The target was an Nmd3 N-terminal domain-containing protein from the Parcubacteria group.

Target sequence: MRLTNKPYPSRFKDRQELKAKKGLKVCKSCQAVFYKKSWHHPGPEQSMVQDKSHLKPKTYNLKPSLCPACQMIKNHQFEGEIAITNFSENYPQELINLIKNFCQRAYEIDPMDRLIGIKKTKDGLIITTTENQLAVKLAKKIKDVFKKVQIKISYSSEPSEVVHIKLIMSS

Starting minibinder sequence: GEEEIIPFPNPSEEELKINEEQFEKAQEMLAEGLANPDKEEEIMERYIAEAESEKEKELFRRYFNRHSAFLSDIIKDIDSQ

The two are predicted to dock like this:
């Protein structure tokens, strides 16, 4: 588990913001809502009438914002990188599907866990993620599924903690 | 360089391809509804009636349906603490 060098939003501040009439933060790109000190996906679509008797007539302020993950993507930043090497010229679709499905499940739990990109290189793949721990967990999953995988993890500290993972495949 | 970008969908971005102006209108709709809970559906229908396109109408319906209950639950939880 590695902390980034970038400021992480304080959960206490966001509760204080709600009570202090600063409003709820909603990401203008991914529509996540900041609540209980972290970003959350909005609920599933609902067409049912909800019991809203707890709401009082008053002004609620919704503050448009750009969540840390979307800001990072907009600025072409990442905190996780996996370089996979030693493939044949045709990378297995099984690996691509694993990467996409793993990251999708992580995203469903936490909107800050984002797969940014998958780039094909001449003998492998480069995968980037918003969170360094997402990359670490993904790399370990790849190693668990594909036999004879060597893993090397290194971190850099400037301007933020970025993990660089090398996976060397053996086929 | 033989780099090739492998396409992948970001479910949120693909589902909610909206511009910033439409997003701001959707937020105004939701804030007005939260402030006037007795008239929430009437407010949504007004924004839909004034929308300039079918895409914008669908945006308002989906945005309302995804956020209205969730924000109400957030307020309920905060008030109970």
């Amino acid at each position: 588990m590695r902390l980034t060098n970038k400021p992480y939003p304080s959960r206490f501040k966001d509760r204080q913001e709600l009570k202090a009439k600063k409003g709820l933060k909603v990401c203008k790109s991914c529509q996540a809502v900041f609540y209980k000190k972290s970003w959350h996906h909005p609920g599933p679509e609902q067409s049912m009438v909800q019991d809203k008797s707890h709401l009082k007539p008053k002004t609620y302020n919704l503050k448009p914002s750009l969540c840390p993950a979307c800001q990072m993507i907009k600025n072409h930043q990442f905190e996780g990188e996996i370089a996979i090497t030693n493939f044949s010229e045709n990378y297995p679709q099984e690996l691509i599907n694993l990467i996409k499905n793993f990251c999708q499940r992580a995203y469903e739990i936490d909107p800050m866990d984002r797969l940014i990109g998958i780039k094909k290189t001449k003998d492998g793949l480069i995968i980037t993620t918003t969170e360094n721990q997402l990359a670490v967990k993904l790399a370990k999953k790849i190693k668990d599924v594909f036999k004879k995988v060597q893993i090397k993890i290194s971190y850099s500290s400037e301007p933020s903690e970025v993990v660089h993972i090398k996976l060397i495949m053996s086929s | 360089g033989e780099e090739e970008i492998i396409p992948f969908p970001n479910p949120s971005e693909e589902e909610l391809k909206i511009n910033e102006e439409q997003f701001e209108k959707a937020q105004e709709m939701l804030a007005e509804g939260l402030a006037n809970p007795d008239k929430e559906e009437e407010i949504m229908e007004r924004y839909i009636a004034e929308a300039e396109s079918e895409k914008e109408k669908e945006l308002f319906r989906r945005y309302f349906n995804r956020h209205s209950a969730f924000l109400s639950d957030i307020i309920k939880d905060i008030d109970s603490q």

All structures and changes in binding were computed predictions, not measurements.

## Variant 1: P11V and L34E

As far as binding the target goes, P11V with L34E was predicted to be detrimental. The binder's Leu34 had rested against target Tyr60, while Pro11 only grazed target Gln104. The variant could not be placed reliably, perhaps because a charge replaced a hydrophobic contact. The starting design remained the parent, meaning the best design so far.

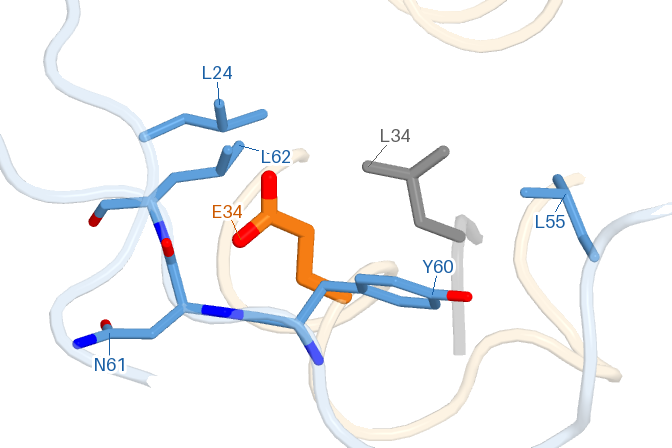
L34E overlaid on the parent's pose, with the old side chain gray, the new one orange, and target residues including Leu55, Tyr60 and Leu62 blue. Only one of the repeated predictions is pictured each time, with dashes for its possible hydrogen bonds; the text counts only contacts that most of the models share.

## Variant 2: E2Y and E20K

Per the model, E2Y with E20K probably impaired recognition of the target. The binder's Glu2 had made little contact, but Glu20 had formed a salt bridge with target Lys28. Two facing lysines could repel, though no dependable structure emerged to separate the substitutions' effects.

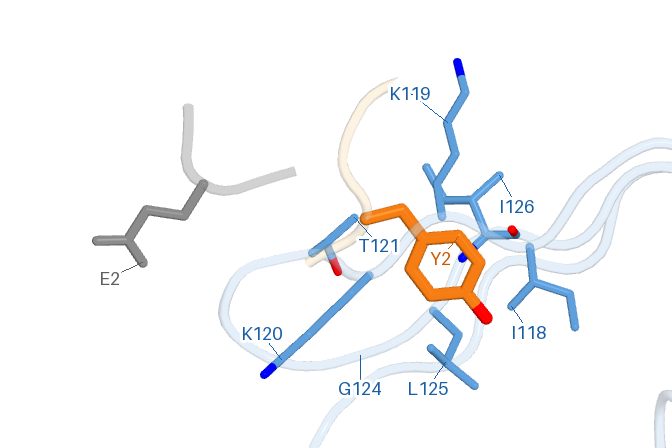
E2Y overlaid on the parent's pose, near target Lys119, Lys120 and Thr121.

## Variant 3: P37F

The computed verdict on P37F was reduced binding. Pro37, in the loop between the binder's second and third helices, had leaned on target Leu55. The variant's placement was uncertain, but proline's rigid ring may shape this turn in a way that phenylalanine cannot.

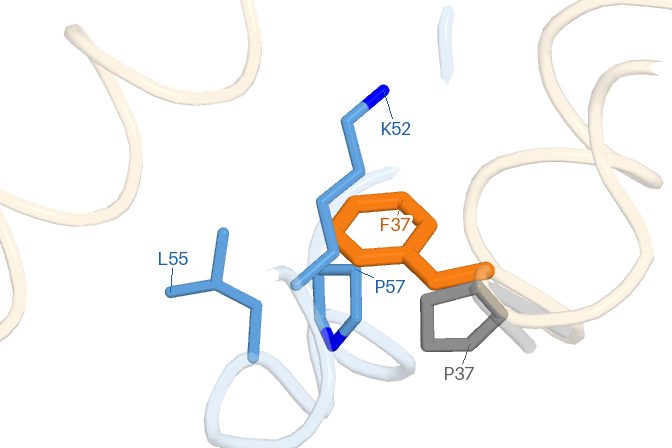
P37F beside target Lys52, Leu55 and Pro57.

## Variant 4: I6W

With I6W, binding was expected to stay about level with the parent. In the binder's strand, Ile6 had contacted target Tyr91, Ile96 and Ile118, sharing a backbone hydrogen bond with the last. Tryptophan merely brushed target Ile116, but the binder's Ile5 settled against target Ile118, possibly compensating. The parent was retained.

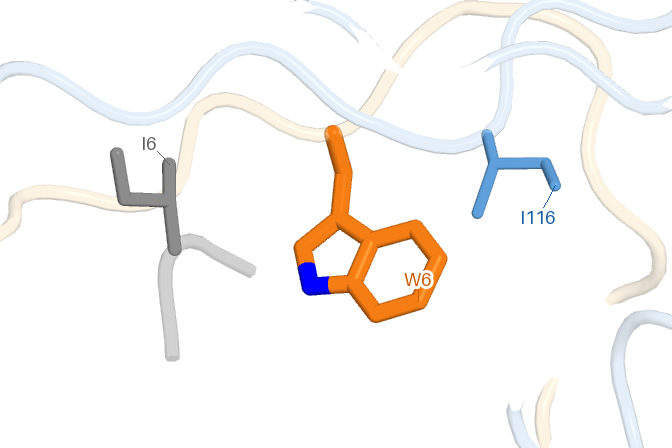
I6W near target Ile116, with the parent overlaid on the variant's pose.

## Variant 5: E13Q and S72V

For E13Q with S72V, the predicted binding verdict was unfavorable. The binder's Glu13 had no consistent partner, whereas Ser72, in the fourth helix, had touched target Lys52 and hydrogen-bonded to target His54. Valine lacks serine's hydroxyl, a plausible cost, although the new complex was too uncertain to confirm it.

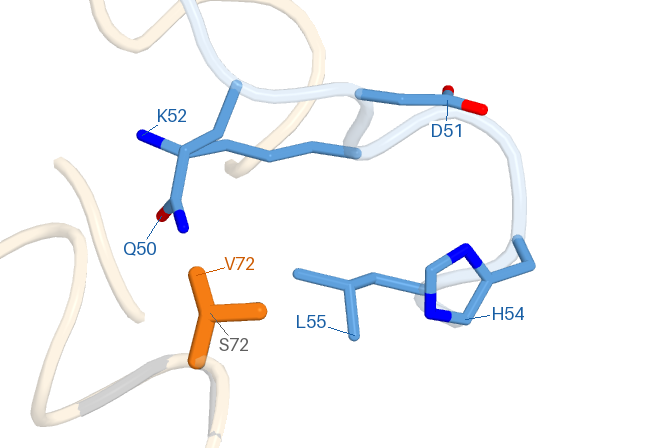
S72V among target Gln50, Lys52, His54 and Leu55.

## Variant 6: I18L and I75F

The pair I18L and I75F far outperformed the parent in predicted binding. In the binder's fourth helix, Ile75 had lain against target Leu55 and Tyr60. Phenylalanine kept Tyr60 and reached target Leu24 in place of Leu55, suggesting that a larger, aromatic group filled this hydrophobic patch better. Binder position 18, formerly without a steady contact, now grazed target Lys28 and Gln31.

Elsewhere, the binder's Glu13, Leu16 and Phe23 gained contacts with target Cys30, Gln31 and Val26, respectively, while its Gln27 and Ala31 lost packing. Neither substitution could be credited alone, and both passed into the new parent.

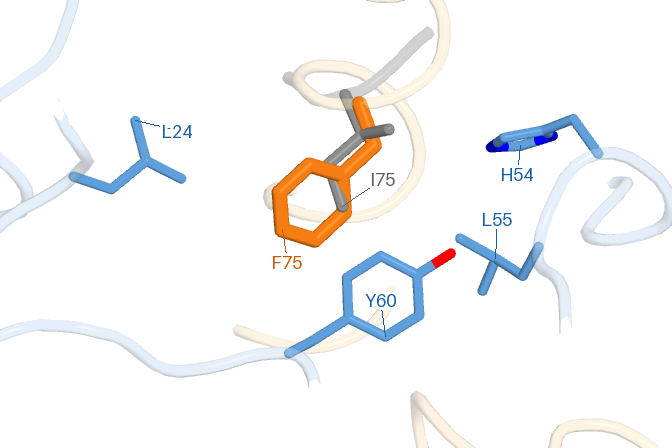
I75F with target Leu24, His54, Leu55 and Tyr60.

## Variant 7: P37Y

As far as predicted binding goes, P37Y was strongly detrimental. It replaced the binder proline that met target Leu55, and no reliable complex resulted. Like phenylalanine before it, tyrosine may have crowded the site or loosened the loop.

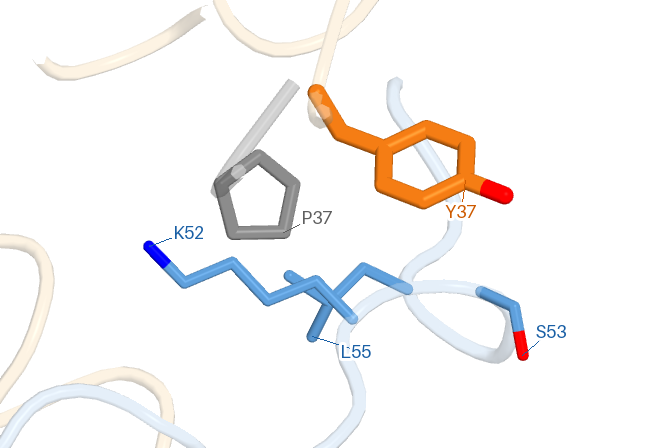
P37Y beside target Lys52, Ser53 and Leu55.

## Variant 8: I5E and F75V

Per the model, I5E with F75V probably impaired recognition. Binder position 5 only skimmed the target either way. Val75 contacted target Leu55 and Tyr60 but no longer reached Leu24, consistent with a preference for a large side chain there. The binder's Glu13 also lost target Cys30 and Arg114, so the cost may not have been purely local.

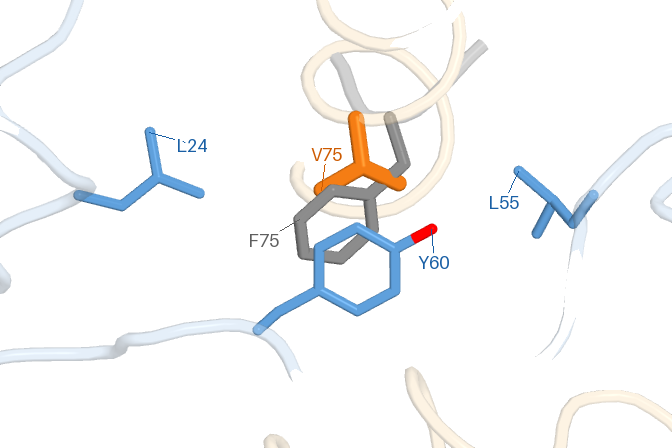
F75V with target Leu24, Leu55 and Tyr60.

## Variant 9: Y63F

The computed verdict on Y63F was improved binding. In the binder's fourth helix, both rings lay against target Gln31. Removing the hydroxyl may have eased burial of the ring, but the contacts did not explain the gain, and the binder's Glu13 even lost its salt bridge to target Arg114. This variant became the parent.

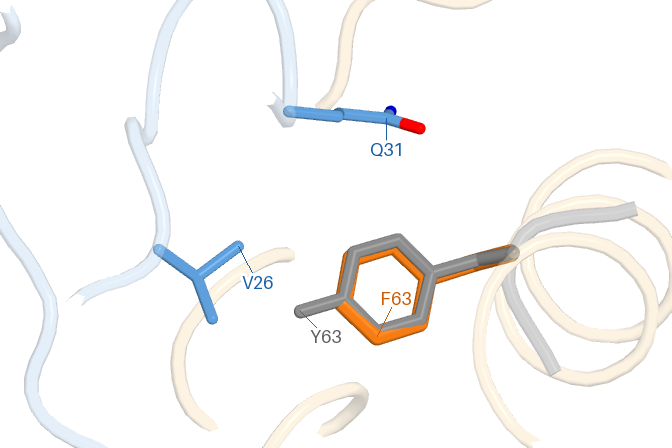
Y63F near target Val26 and Gln31.

## Variant 10: A35D

Once A35D was introduced, binding was expected to fall far below the parent's. Ala35, in the binder's second helix, had sat against target Tyr60. No trustworthy arrangement was found for aspartate, whose charge would probably be costly to bury against an aromatic ring.

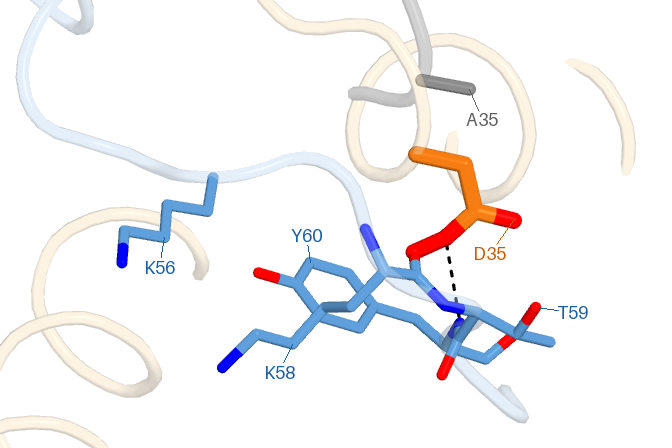
A35D near target Lys56, Lys58, Thr59 and Tyr60.

## Variant 11: F8S and N65R

For F8S with N65R, the modelled binding verdict was unfavorable. Serine reduced the binder's loop contact with target Leu115 to a light touch. In the fourth helix, Arg65 gained a salt bridge to target Glu45 but lacked Asn65's backbone hydrogen bond to target Gln46. The binder's second helix also lost packing against target Leu55, Tyr60 and Leu62. The added charge pairing apparently could not offset these losses.

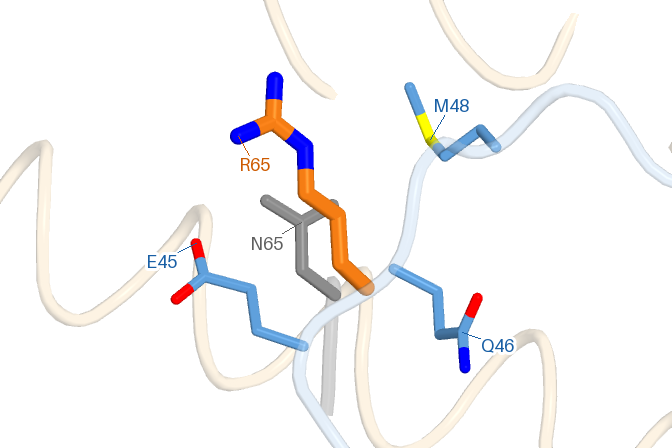
N65R with target Glu45, Gln46 and Met48.

## Variant 12: S72Q and D77Y

The pair S72Q and D77Y underperformed the parent in predicted binding. The binder's Gln72 met target Leu55, giving up serine's hydrogen bonds to target His54. Asp77 had hydrogen-bonded to target Tyr35 and formed a salt bridge with target Lys36, whereas tyrosine simply leaned on that lysine. Bulk seemed a poor replacement for these polar links.

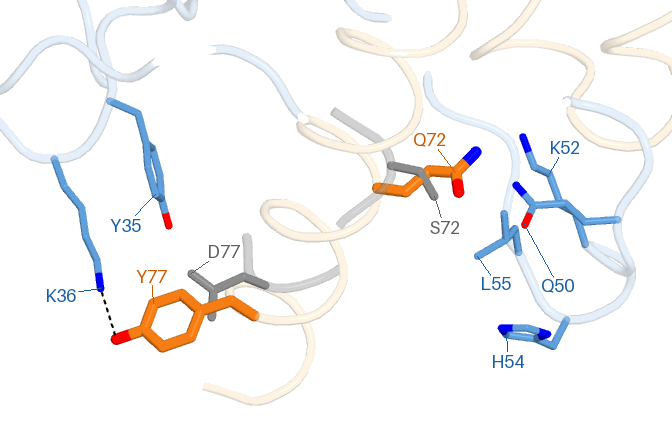
S72Q and D77Y with target Tyr35, Lys36, Lys52, His54 and Leu55.

## Variant 13: E4R and D77N

In terms of binding the target, E4R with D77N was predicted to be highly detrimental. The binder's Glu4 had paired backbones with target Lys120, and Asp77 had paired charges with target Lys36. The variant had no convincing placement. Removing acids beside both lysines may have hurt, especially with one replaced by a positive charge.

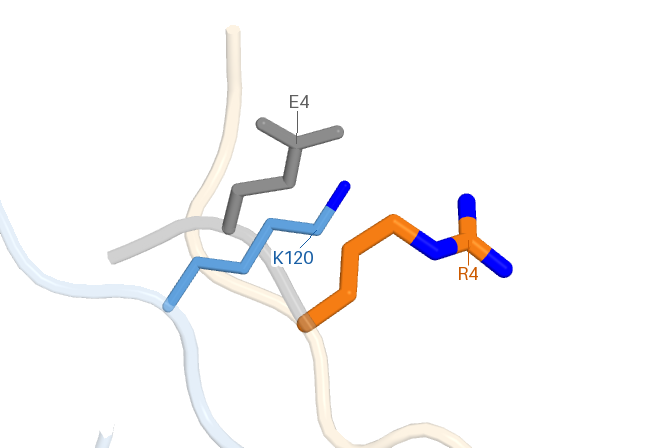
E4R beside target Lys120.

## Variant 14: F8R and Q27L

Per the model, F8R with Q27L probably enhanced recognition. In the parent's second helix, Gln27 had contacted target Leu62 and Pro64. Leucine kept both and added target Val26, plausibly a better match for this nonpolar surface. Arg8 touched target Leu115 more lightly than phenylalanine had, but the binder's Asn10 gained target Tyr107, and its Glu13 regained the salt bridge to target Arg114. Both substitutions were carried forward, their separate contributions unknown.

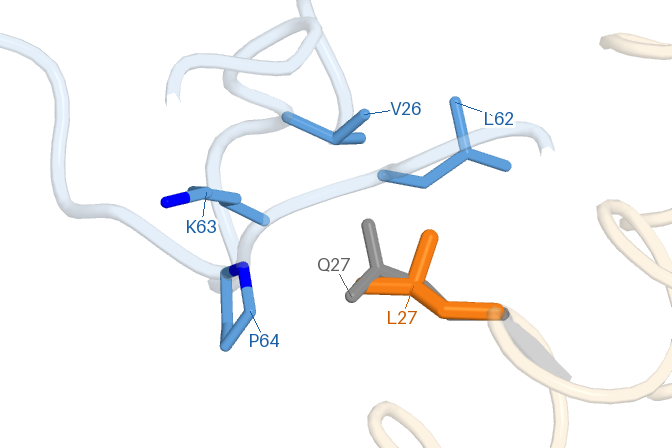
Q27L with target Val26, Leu62, Lys63 and Pro64.

## Variant 15: I5V and L16R

The computed verdict on I5V with L16R was essentially unchanged binding. Binder position 5 remained peripheral. In the first helix, Arg16 kept leucine's backbone hydrogen bond to target Gln31 and added a salt bridge to target Glu45, but the binder's Asn65 lost its backbone bond to target Gln46. These changes may have cancelled, and the parent stood.

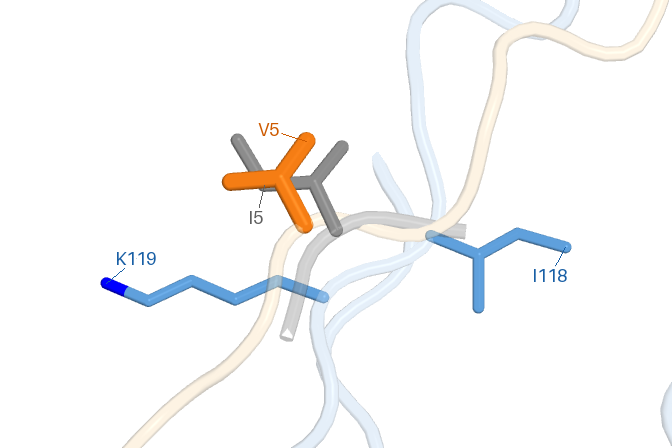
I5V near target Ile118 and Lys119.

## Variant 16: E13G and K76L

With E13G and K76L, binding was expected to decrease sharply. Glycine gave up the binder's contacts with target Cys30 and Arg114, and may also have destabilized the first helix. Leu76 still met target His54, as lysine had, but the binder's Ser72 lost its backbone hydrogen bond to that histidine. Either substitution could have contributed.

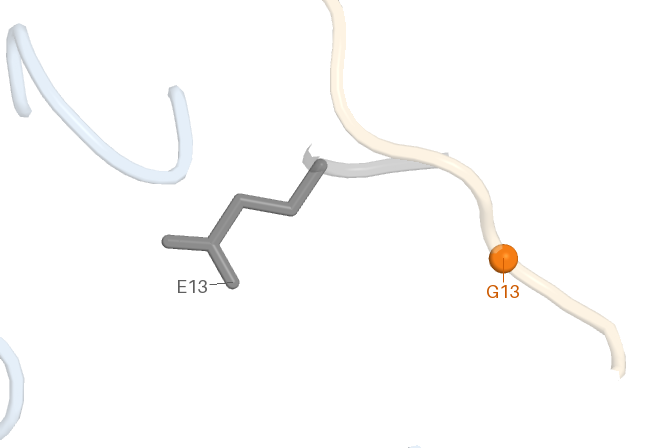
E13G with the parent overlaid on the variant's pose and no target residue close enough to draw.

## Variant 17: H67S and D79Q

The pair H67S and D79Q fell short of the parent in predicted binding. The binder's His67 had hydrogen-bonded to the backbone of target Gln31 and nestled against Gln31 and Pro42, while the shorter serine scarcely reached Pro42. Farther along the fourth helix, Gln79 traded aspartate's salt bridge with target Lys58 for a hydrogen bond to the backbone of target His54. Both changes plausibly carried a cost.

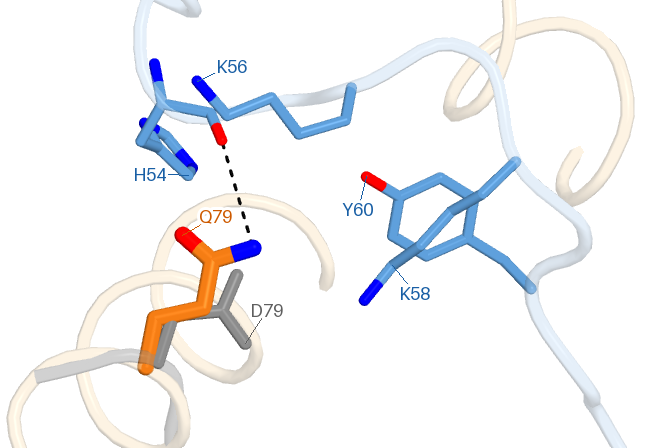
D79Q among target His54, Lys56, Lys58 and Tyr60.

## What the predictions favor

The best design overall was variant 14, which carried F8R, I18L, Q27L, Y63F and I75F and was predicted to bind far better than the start.

Final sequence: GEEEIIPRPNPSEEELKLNEEQFEKALEMLAEGLANPDKEEEIMERYIAEAESEKEKELFRRFFNRHSAFLSDIFKDIDSQ

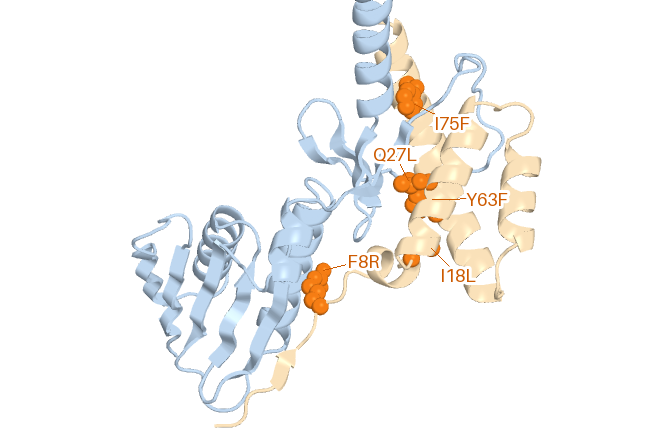
The final complex, with the target pale blue, the binder pale orange and the side chains that differ from the start shown as orange spheres.

The predictions favor nonpolar side chains over the target's Leu24, Val26, Leu55, Tyr60, Leu62 and Pro64. The binder supplied these through Leu27, Leu34, Ala35, Pro37 and the large ring of Phe75. At binder position 63, phenylalanine is preferred to tyrosine, the only gain traced to a single substitution.

Around that surface, they favor acidic binder residues at positions 13, 20, 77 and 79, facing target Arg114, Lys28, Lys36 and Lys58, respectively. They also favor keeping the hydrogen bonds from the binder's Asn65, His67 and Ser72 to target Gln46, Gln31 and His54. These preferences are inferred from paired substitutions.

They disfavor acids at binder positions 34 and 35, aromatic rings in place of Pro37, and positive charges facing target lysines. An extra salt bridge to target Glu45 brought no predicted net gain in either variant that made one, so a new contact should be weighed against those lost with it.